The binder covers a mixed surface on a DUF6878 domain-containing protein from Acidisoma. The patch takes in an N-terminal helix bearing aromatic side chains, a set of strands with their connecting loops, and a helical stretch rich in aspartate and glutamate.

The target sequence is: MQDNQLSIIEANHARFDRLSAELLPLNKQAIFDALAAAGIEYVEVEFDGYGDEGSFQGIVAYKRDNQTVELPTCEIKLKTVNFATGSIEVKITTPGDATETMVSDFLEETHSGWEDGEGAFGQFTLTLADRSITLDYNERFIDSTHHDHAF

The starting design, a helical minibinder of 84 residues, is: MKEELRRMLRRLASFLSDEDVRELRRRLRQATDPEELAEVLEEAMRLIREDLSHLSPEEREALEDYWRYFEFLNGIRRPFFFFQ

Here is the predicted structure of the unmutated complex.
């Protein structure tokens, strides 16, 4: 790989990262607007990396008094970066799919490898009152207790 | 290699459906050896290639450059005997 070719490739990677970061607040707003329109007060997204398999366990939305409701299935428009050109494109998706993708990106950015080894677990909470996203992240480790017996 | 594949999927997501990206991420999380990792990569490339007619020449060139960059960084060599 030639040095100036590598430099161009790295500039494209930096462009993608920069533009994606600029779009995140707009995409977050689109997601929260859709959740608000459905009367949702908060959303929980659980994950568990146990056994090196890693999975998102589910996404659950809540109304007042902690009543569960289904996520809206309406179409929302998100803005994405075309990696090849740097153009901003529109992607049609659902609030549930968009939420899972967004928190998956957060999890991978903050705790890459969360599914490896003993696996981490936790949940994201999207709170409509202040439009915050919080992460409860728990690491597992192996501990042992020794016992001897004689008969 | 696993971390590089995660970054690749995030950057290539604009060429894939949400469903495909989620499935590829799930398979990547479950992959435990180099052969399983290679299978995830091959599937990602297959999905992008399914409709190359919708990619501009510029998009194709950039994707090929990114693919070669990924191979270069990870030292990946592919047997061509079964996929040519």
């Amino acid at each position: 790989m030639q040095d100036n070719q590598l430099s161009i490739i790295e500039a494209n990677h930096a462009r993608f990262d920069r533009l994606s970061a600029e779009l995140l607040p707009l995409n977050k707003q689109a997601i929260f607007d859709a959740l608000a329109a459905a009367g949702i007060e908060y959303v929980e997204v659980e994950f568990d990396g146990y056994g090196d398999e890693g999975s998102f366990q589910g996404i659950v939305a809540y109304k007042r008094d902690n009543q569960t409701v289904e996520l809206p299935t309406c179409e929302i428009k998100l803005k994405t970066v075309n990696f090849a050109t740097g153009s901003i494109e529109v992607k049609i998706t659902t609030p549930g799919d968009a939420t899972e993708t967004m928190v998956s990106d957060f999890l991978e950015e903050t705790h890459s490898g969360w599914e490896d080894g003993e696996g981490a677990f936790g949940q994201f909470t999207l709170t409509l009152a202040d439009r915050s996203i919080t992460l409860d992240y728990n690491e597992r480790f192996i501990d042992s207790t020794h016992h001897d017996h004689a008969f | 290699m696993k971390e590089e594949l995660r970054r690749m999927l995030r950057r290539l997501a604009s060429f894939l459906s949400d469903e495909d990206v989620r499935e590829l991420r799930r398979r990547l999380r479950q992959a435990t050896d180099p052969e399983e990792l290679a299978e995830v990569l091959e599937e990602a490339m297959r999905l992008i290639r399914e409709d190359l007619s919708h990619l501009s020449p510029e998009e194709r060139e950039a994707l090929e450059d990114y693919w070669r960059y990924f191979e270069f960084l990870n030292g990946i060599r592919r047997p061509f005997f079964f996929f040519q």

All structures and outcomes here are computed from models of the interface, not measured. Each variant changes the binder and is compared with the parent sequence, the best design up to that point.

## Positions 11 and 14

What does R11S+S14W do to the starting design? It makes a poorer predicted binder. In the parent sequence, Arg11 lies against the target's His13, Phe16 and Phe83, hydrogen-bonds to His13 and pairs with Asp17, while the binder's Ser14 only grazes the region around Val81. The variant cannot be placed reliably on the target. Serine may be too short at 11, or tryptophan too bulky at 14.

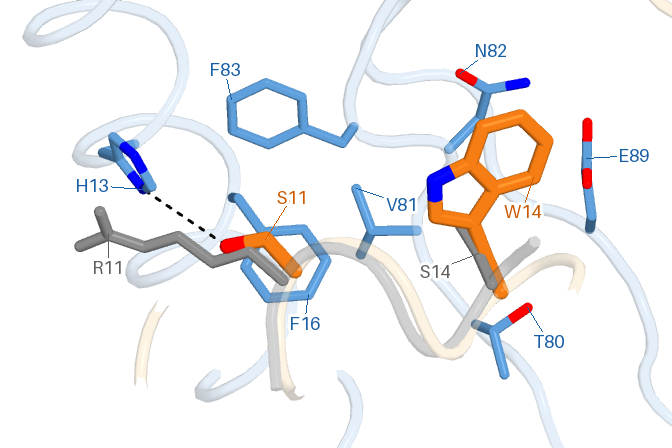
R11S+S14W near the target's His13, Phe16 and Phe83, with old side chains in gray, new ones in orange and target residues in blue. Dashes in these pictures mark polar contacts in a single prediction; a bond that most other predictions lack is treated as absent in the text.

## Positions 17 and 59

How does S17D+E59L fare? It is far less likely to bind, by the model, and finds no dependable position. The binder's Ser17 sits in a loop without a lasting target contact, whereas Glu59, in helix 4, hydrogen-bonds to the target's Asn82 and rests on Ala84. Leucine cannot make that bond, which makes E59L the likelier cause.

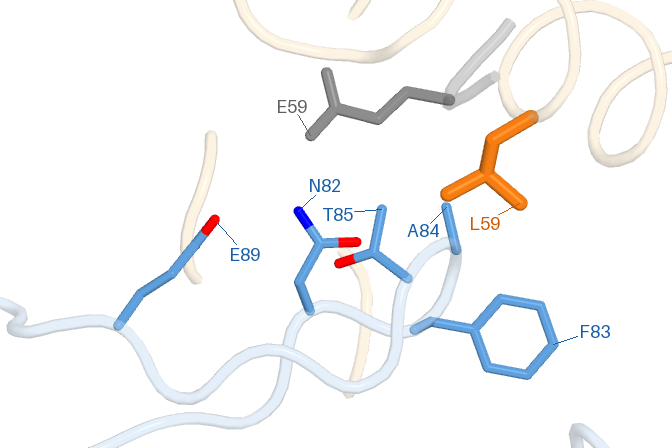
E59L laid onto the earlier design's pose, beside the target's Asn82, Ala84 and Glu89.

## Positions 6 and 22

What happens with R6F+R22K? The variant is predicted to bind better and becomes the parent sequence. In helix 1, Arg6's salt bridge to the target's Glu115 gives way to Phe6 resting against Glu108. In helix 2, Lys22 keeps the pairing Arg22 had with the target's Asp97. Some contacts disappear elsewhere, so the gain has no obvious source.

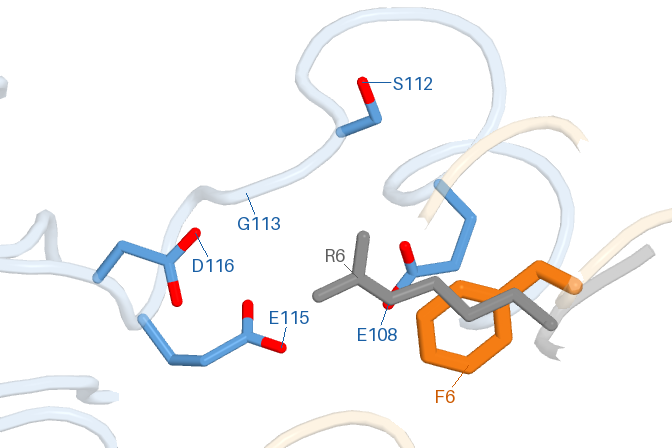
R6F near the target's Glu108, Ser112 and Glu115.

## Position 59

Does E59K help on its own? It is predicted to be strongly deleterious. The binder's Glu59 lies close to the target's Glu89, so reversing its charge looks attractive, yet the variant has no trustworthy placement. The glutamate's hydrogen bond to the target's Asn82 and its fit against Ala84 may outweigh the repulsion.

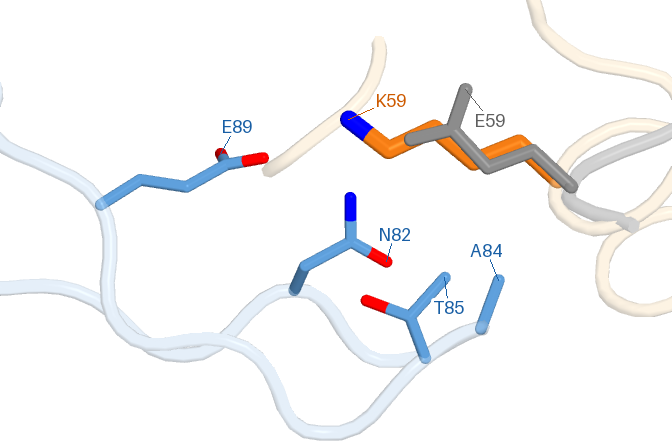
E59K laid onto the earlier design's pose, near the target's Asn82, Ala84 and Glu89.

## Positions 3 and 6

What about E3Q+F6K? The pair is predicted to be neutral, and the parent sequence stays. Gln3 touches the target's Ser112 as Glu3 does. Lys6 keeps phenylalanine's contact with the target's Glu108 and adds salt bridges to Glu108 and Glu115. These exposed charge pairs may barely repay the cost of displacing water.

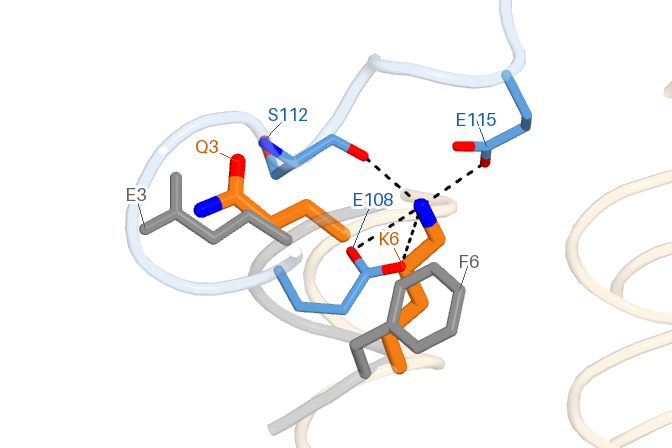
E3Q+F6K beside the target's Glu108, Ser112 and Glu115.

## Positions 59 and 62

How does the design respond to E59K+A62G? It is expected to be a much weaker binder, with no reliable placement. Glu59 and Ala62 both rest on the target's Ala84 in the parent sequence. Glycine removes a methyl group and can loosen a helix, but E59K alone has a similar effect, so glycine's share is unknown.

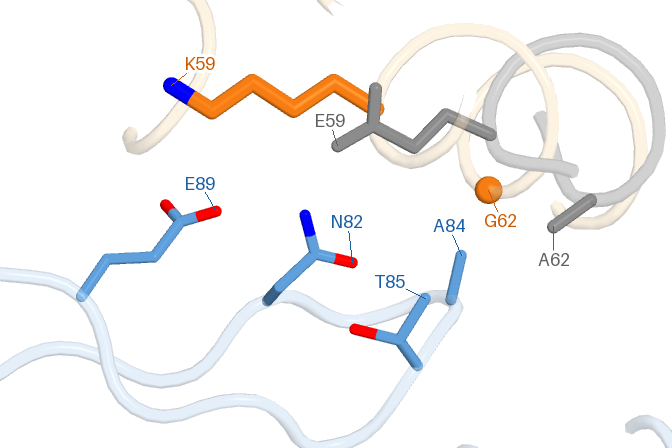
E59K+A62G near the target's Asn82, Ala84 and Thr85.

## Positions 7 and 29

Does R7Q+R29Y shift the prediction? It is about as likely to bind, by the model, and is not kept. Tyr29 retains arginine's contact with the target's Trp114, reaches Phe56 and forms a backbone hydrogen bond with Gly54. Gln7 brushes the target's Glu108, where Arg7 has no stable partner. Salt bridges lost from the binder's Lys2 and Arg10 may offset the added packing.

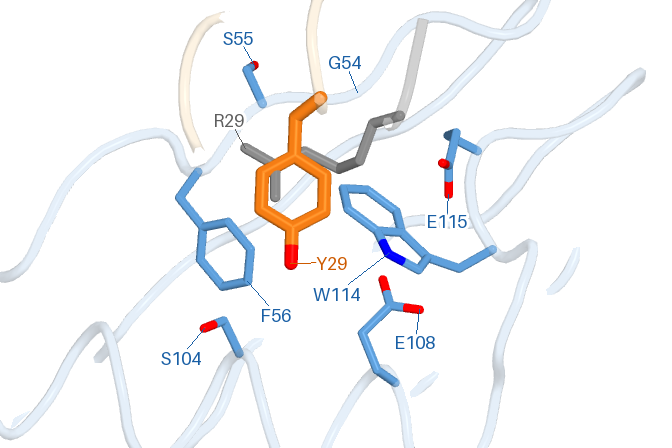
R29Y among the target's Gly54, Phe56 and Trp114.

## Positions 10 and 25

What follows from R10S+R25Y? The variant is a far poorer predicted binder, and its placement is uncertain. The binder's Arg10 pairs with the target's Asp105 and Glu109, and Arg25 also pairs with Asp105. Removing both charges probably leaves this acidic helix without suitable partners.

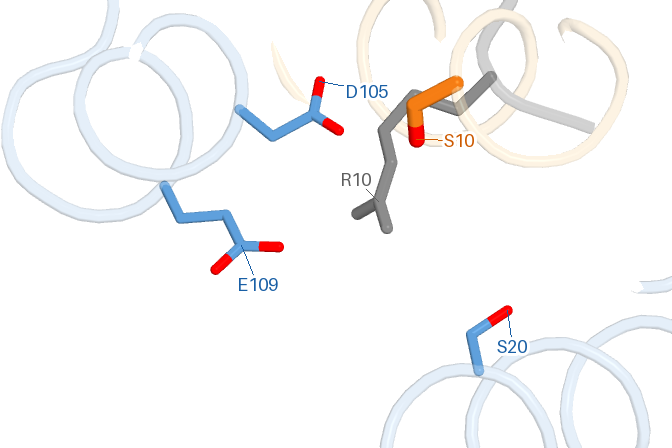
R10S laid onto the earlier design's pose, near the target's Asp105 and Glu109.

## Positions 10 and 25 again

And R10Q+R25D? This variant is predicted to bind much worse and cannot be positioned with confidence. Glutamine keeps some of Arg10's reach but none of its charge. Aspartate at 25 would face the target's Asp105, plausibly turning attraction into repulsion.

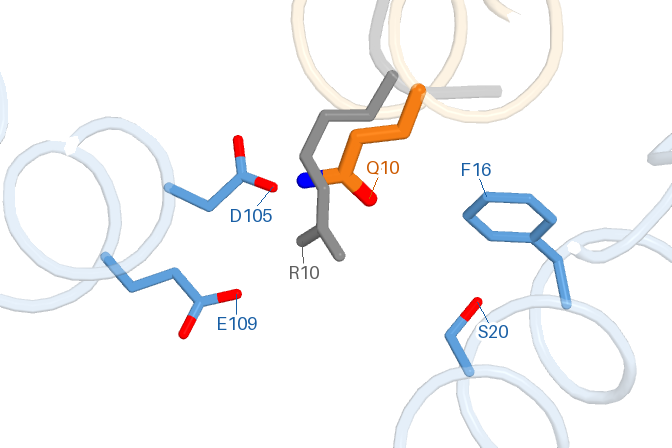
R10Q laid onto the earlier design's pose, near the target's Phe16, Asp105 and Glu109.

## Positions 3 and 10

Where does E3Y+R10G leave the design? It is expected to be a weaker binder. Tyr3 lies on the target's Glu108 and Glu109 instead of Ser112, while Gly10 gives up arginine's salt bridges and only skims Phe16. The binder's Arg7 and Arg11 gain pairings with the target's Asp17, apparently too little to compensate.

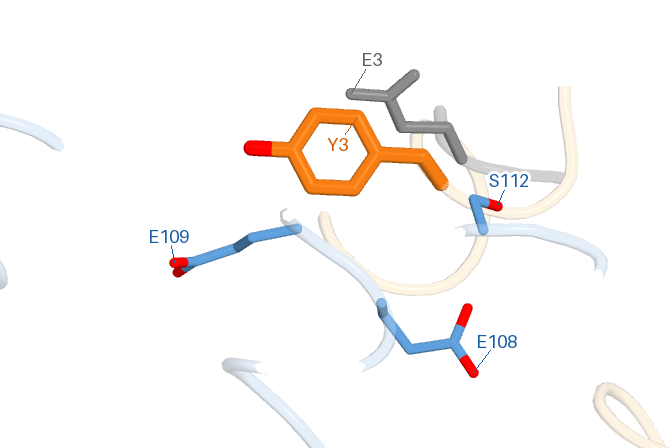
E3Y beside the target's Glu108, Glu109 and Ser112.

## Positions 3 and 14

What is the effect of E3H+S14N? It is predicted to be beneficial, and both changes enter the parent sequence. Asn14 reaches further than serine, and its amide hydrogen-bonds to the target's Thr80, Glu89 and Val81 backbone. His3 stays on the target's Ser112 and adds a bond to the Glu108 backbone. The binder's Arg7 also pairs with the target's Asp17. Either change could account for the gain.

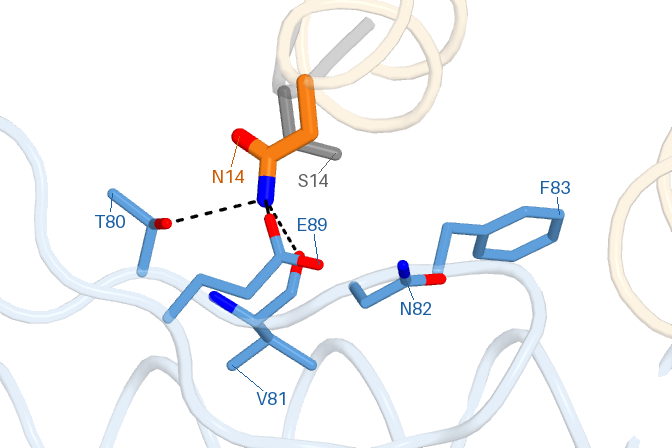
S14N next to the target's Thr80, Val81 and Glu89.

## Positions 11 and 22

How does R11V+K22H compare? It is less likely to bind, by the model. Val11 still touches the target's Phe16 and Phe83 but no longer reaches His13. His22 hydrogen-bonds to the target's Thr101 but lacks lysine's salt bridge to Asp97, and the binder's Asp18 loses its pairing with the target's Lys91. Lost reach and lost charge may both matter.

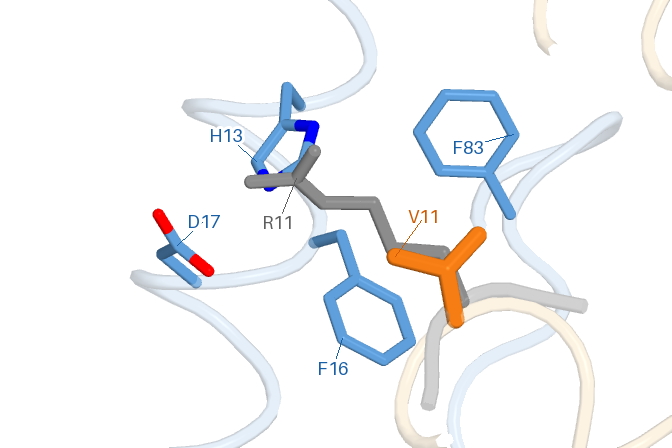
R11V among the target's His13, Phe16 and Phe83.

## Positions 6 and 10

What does F6Q+R10E bring? It yields a much poorer predicted binder. Gln6 rests on the target's Glu108 just as phenylalanine does. Glu10, however, forfeits the salt bridges to the target's Asp105 and Glu109 and puts a negative charge near Asp105. That reversal is the more plausible cause.

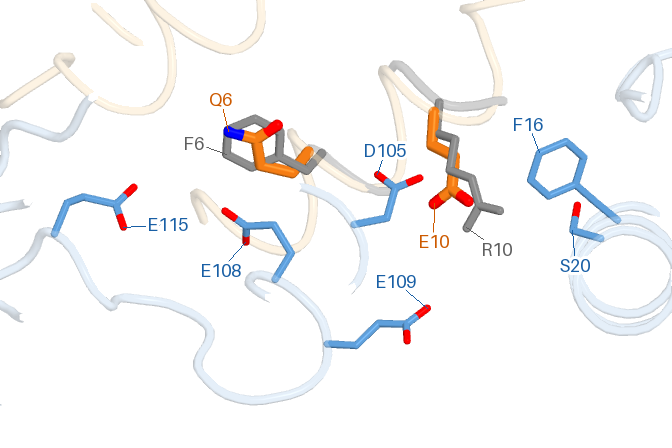
F6Q+R10E near the target's Asp105, Glu108 and Glu109.

## Position 30

Does Q30H make a difference? The change is predicted to be neutral and is not carried forward. Gln30, in helix 2, scarcely meets the target's Glu53, while histidine hydrogen-bonds to the Gly54 backbone. A bond to this loop seems to add little.

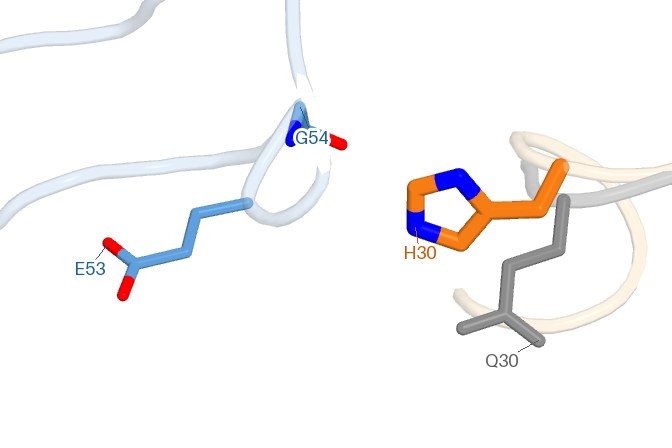
Q30H beside the target's Glu53 and Gly54.

## Positions 15 and 30

What happens with F15D+Q30H? The variant is expected to be a far weaker binder and has no dependable placement. In the parent sequence, Phe15 lies against the target's Asn82 and Ala84. Since Q30H alone changes little, F15D is the likely cause, replacing a broad nonpolar ring with a small charged group.

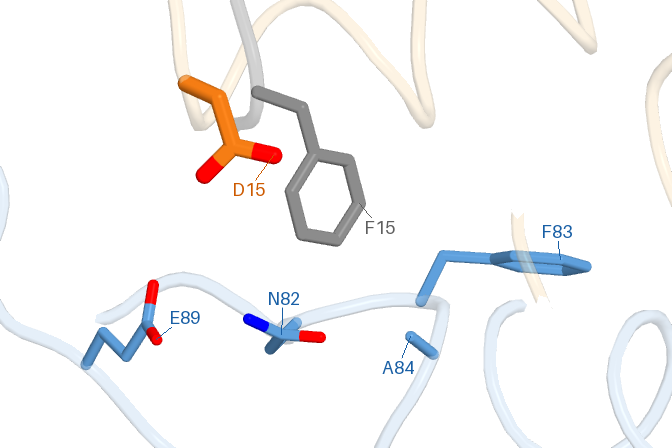
F15D near the target's Asn82, Phe83 and Ala84.

## Position 66

What does Y66E do? It is predicted to bind better and becomes the parent sequence. Like tyrosine, glutamate lies against the target's His13 and Phe83, but it also hydrogen-bonds to His13. Along helix 4, the binder's Ala62, Asp65 and Phe72 gain contact with the target's Phe83, Ile9 and Leu6, respectively. The slimmer side chain may let the helix settle closer.

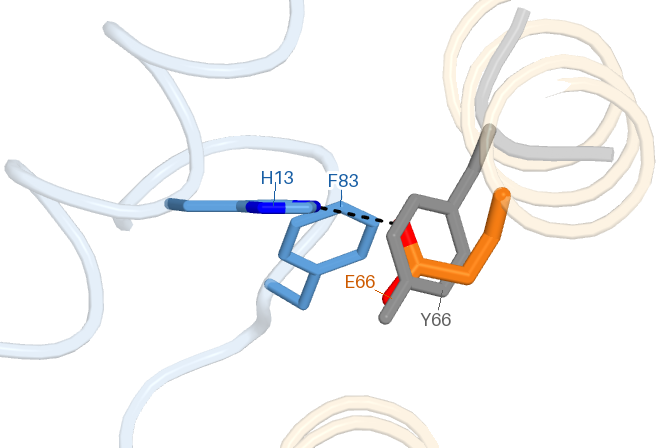
Y66E beside the target's His13 and Phe83.

## Positions 11 and 59

How does R11K+E59P turn out? The pair is predicted to be highly deleterious. Lys11 reproduces arginine's contacts with the target's His13, Phe16 and Phe83. Pro59 loses the bond to the target's Asn82 and touches Thr85 instead of Ala84. Proline can also distort a helix, making it the stronger suspect.

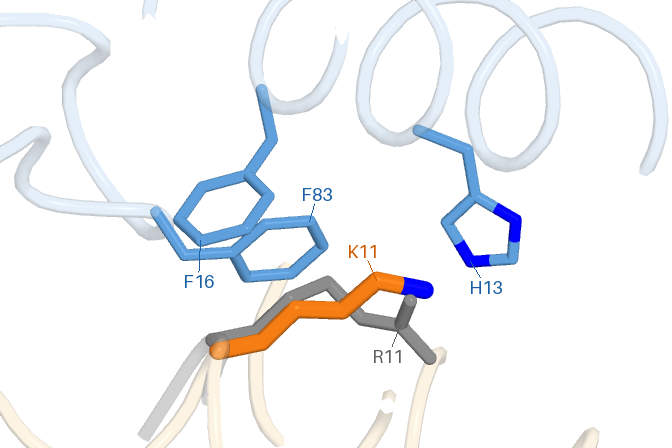
R11K among the target's His13, Phe16 and Phe83.

## Positions 6 and 11

What comes of F6R+R11S? The variant is much less likely to bind, by the model. Arg6 forms salt bridges to the target's Glu108 and Glu115, but Ser11 loses His13 while keeping Phe16 and Phe83. The binder's Arg10 also lets go of the target's Glu109. Shortening position 11 probably hurts, though undoing R6F may contribute.

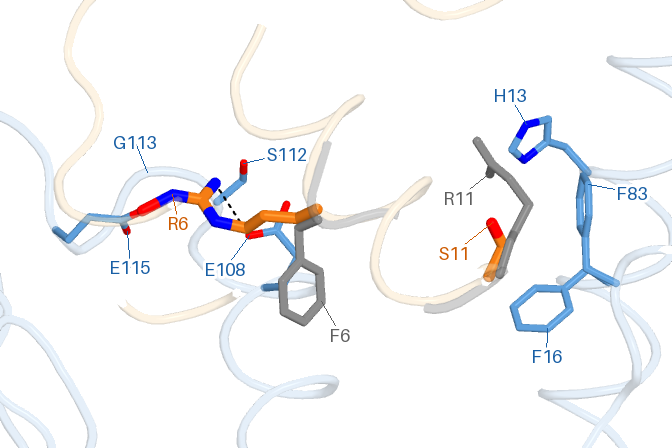
F6R+R11S with the target's His13, Phe16, Phe83, Glu108 and Glu115.

## Positions 29 and 65

Does R29N+D65Y alter the picture? It is predicted to bind about equally well, so the parent sequence stands. Asn29 only brushes the target's Trp114 and Glu115, where arginine rests against them. Tyr65 keeps aspartate's contact with the target's Ile9 and adds Gln5. The changes may cancel, or both may matter little.

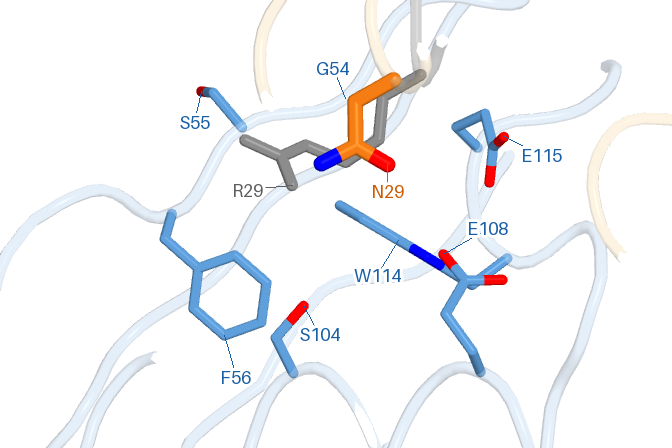
R29N near the target's Gly54, Trp114 and Glu115.

## What this target wants

The best design carries E3H+R6F+S14N+R22K+Y66E. It is a far better predicted binder than the starting design, and its interface is modelled with confidence.

Its sequence is: MKHELFRMLRRLANFLSDEDVKELRRRLRQATDPEELAEVLEEAMRLIREDLSHLSPEEREALEDEWRYFEFLNGIRRPFFFFQ

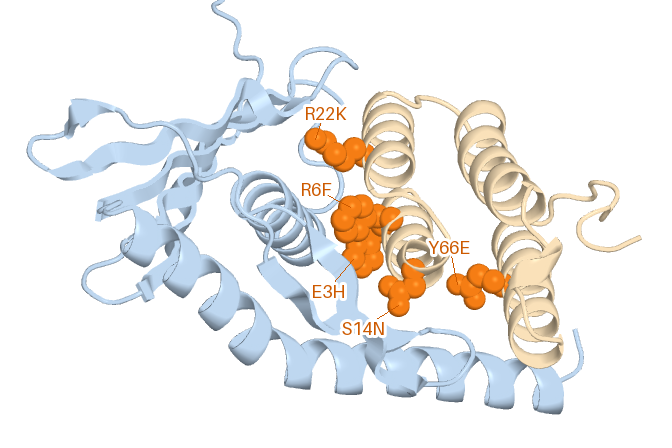
The final complex, with the target in pale blue, the binder in pale orange and side chains that differ from the start as orange spheres.

The predictions favor positive charge facing the target's acidic helix: Arg10 for Asp105 and Glu109, Arg25 for Asp105, and Lys22 for Asp97. They also favor a long side chain at binder position 11, spanning the target's His13, Phe16 and Phe83. This evidence comes from paired changes, so individual contributions remain uncertain.

The clearest single results are in helix 4, where glutamate is preferred to lysine at 59, by the target's Asn82, and to tyrosine at 66, by His13. In helix 1, the predictions support Phe15 and, as a pair, His3 and Asn14, whose amide suits the target's polar strands. Binder positions 6, 29, 30 and 65 appear more tolerant.

The changes to avoid, by the model, are removing or reversing the charges at 10 and 25, shortening 11, putting aspartate at 15, and replacing Glu59, even though it sits near a like charge.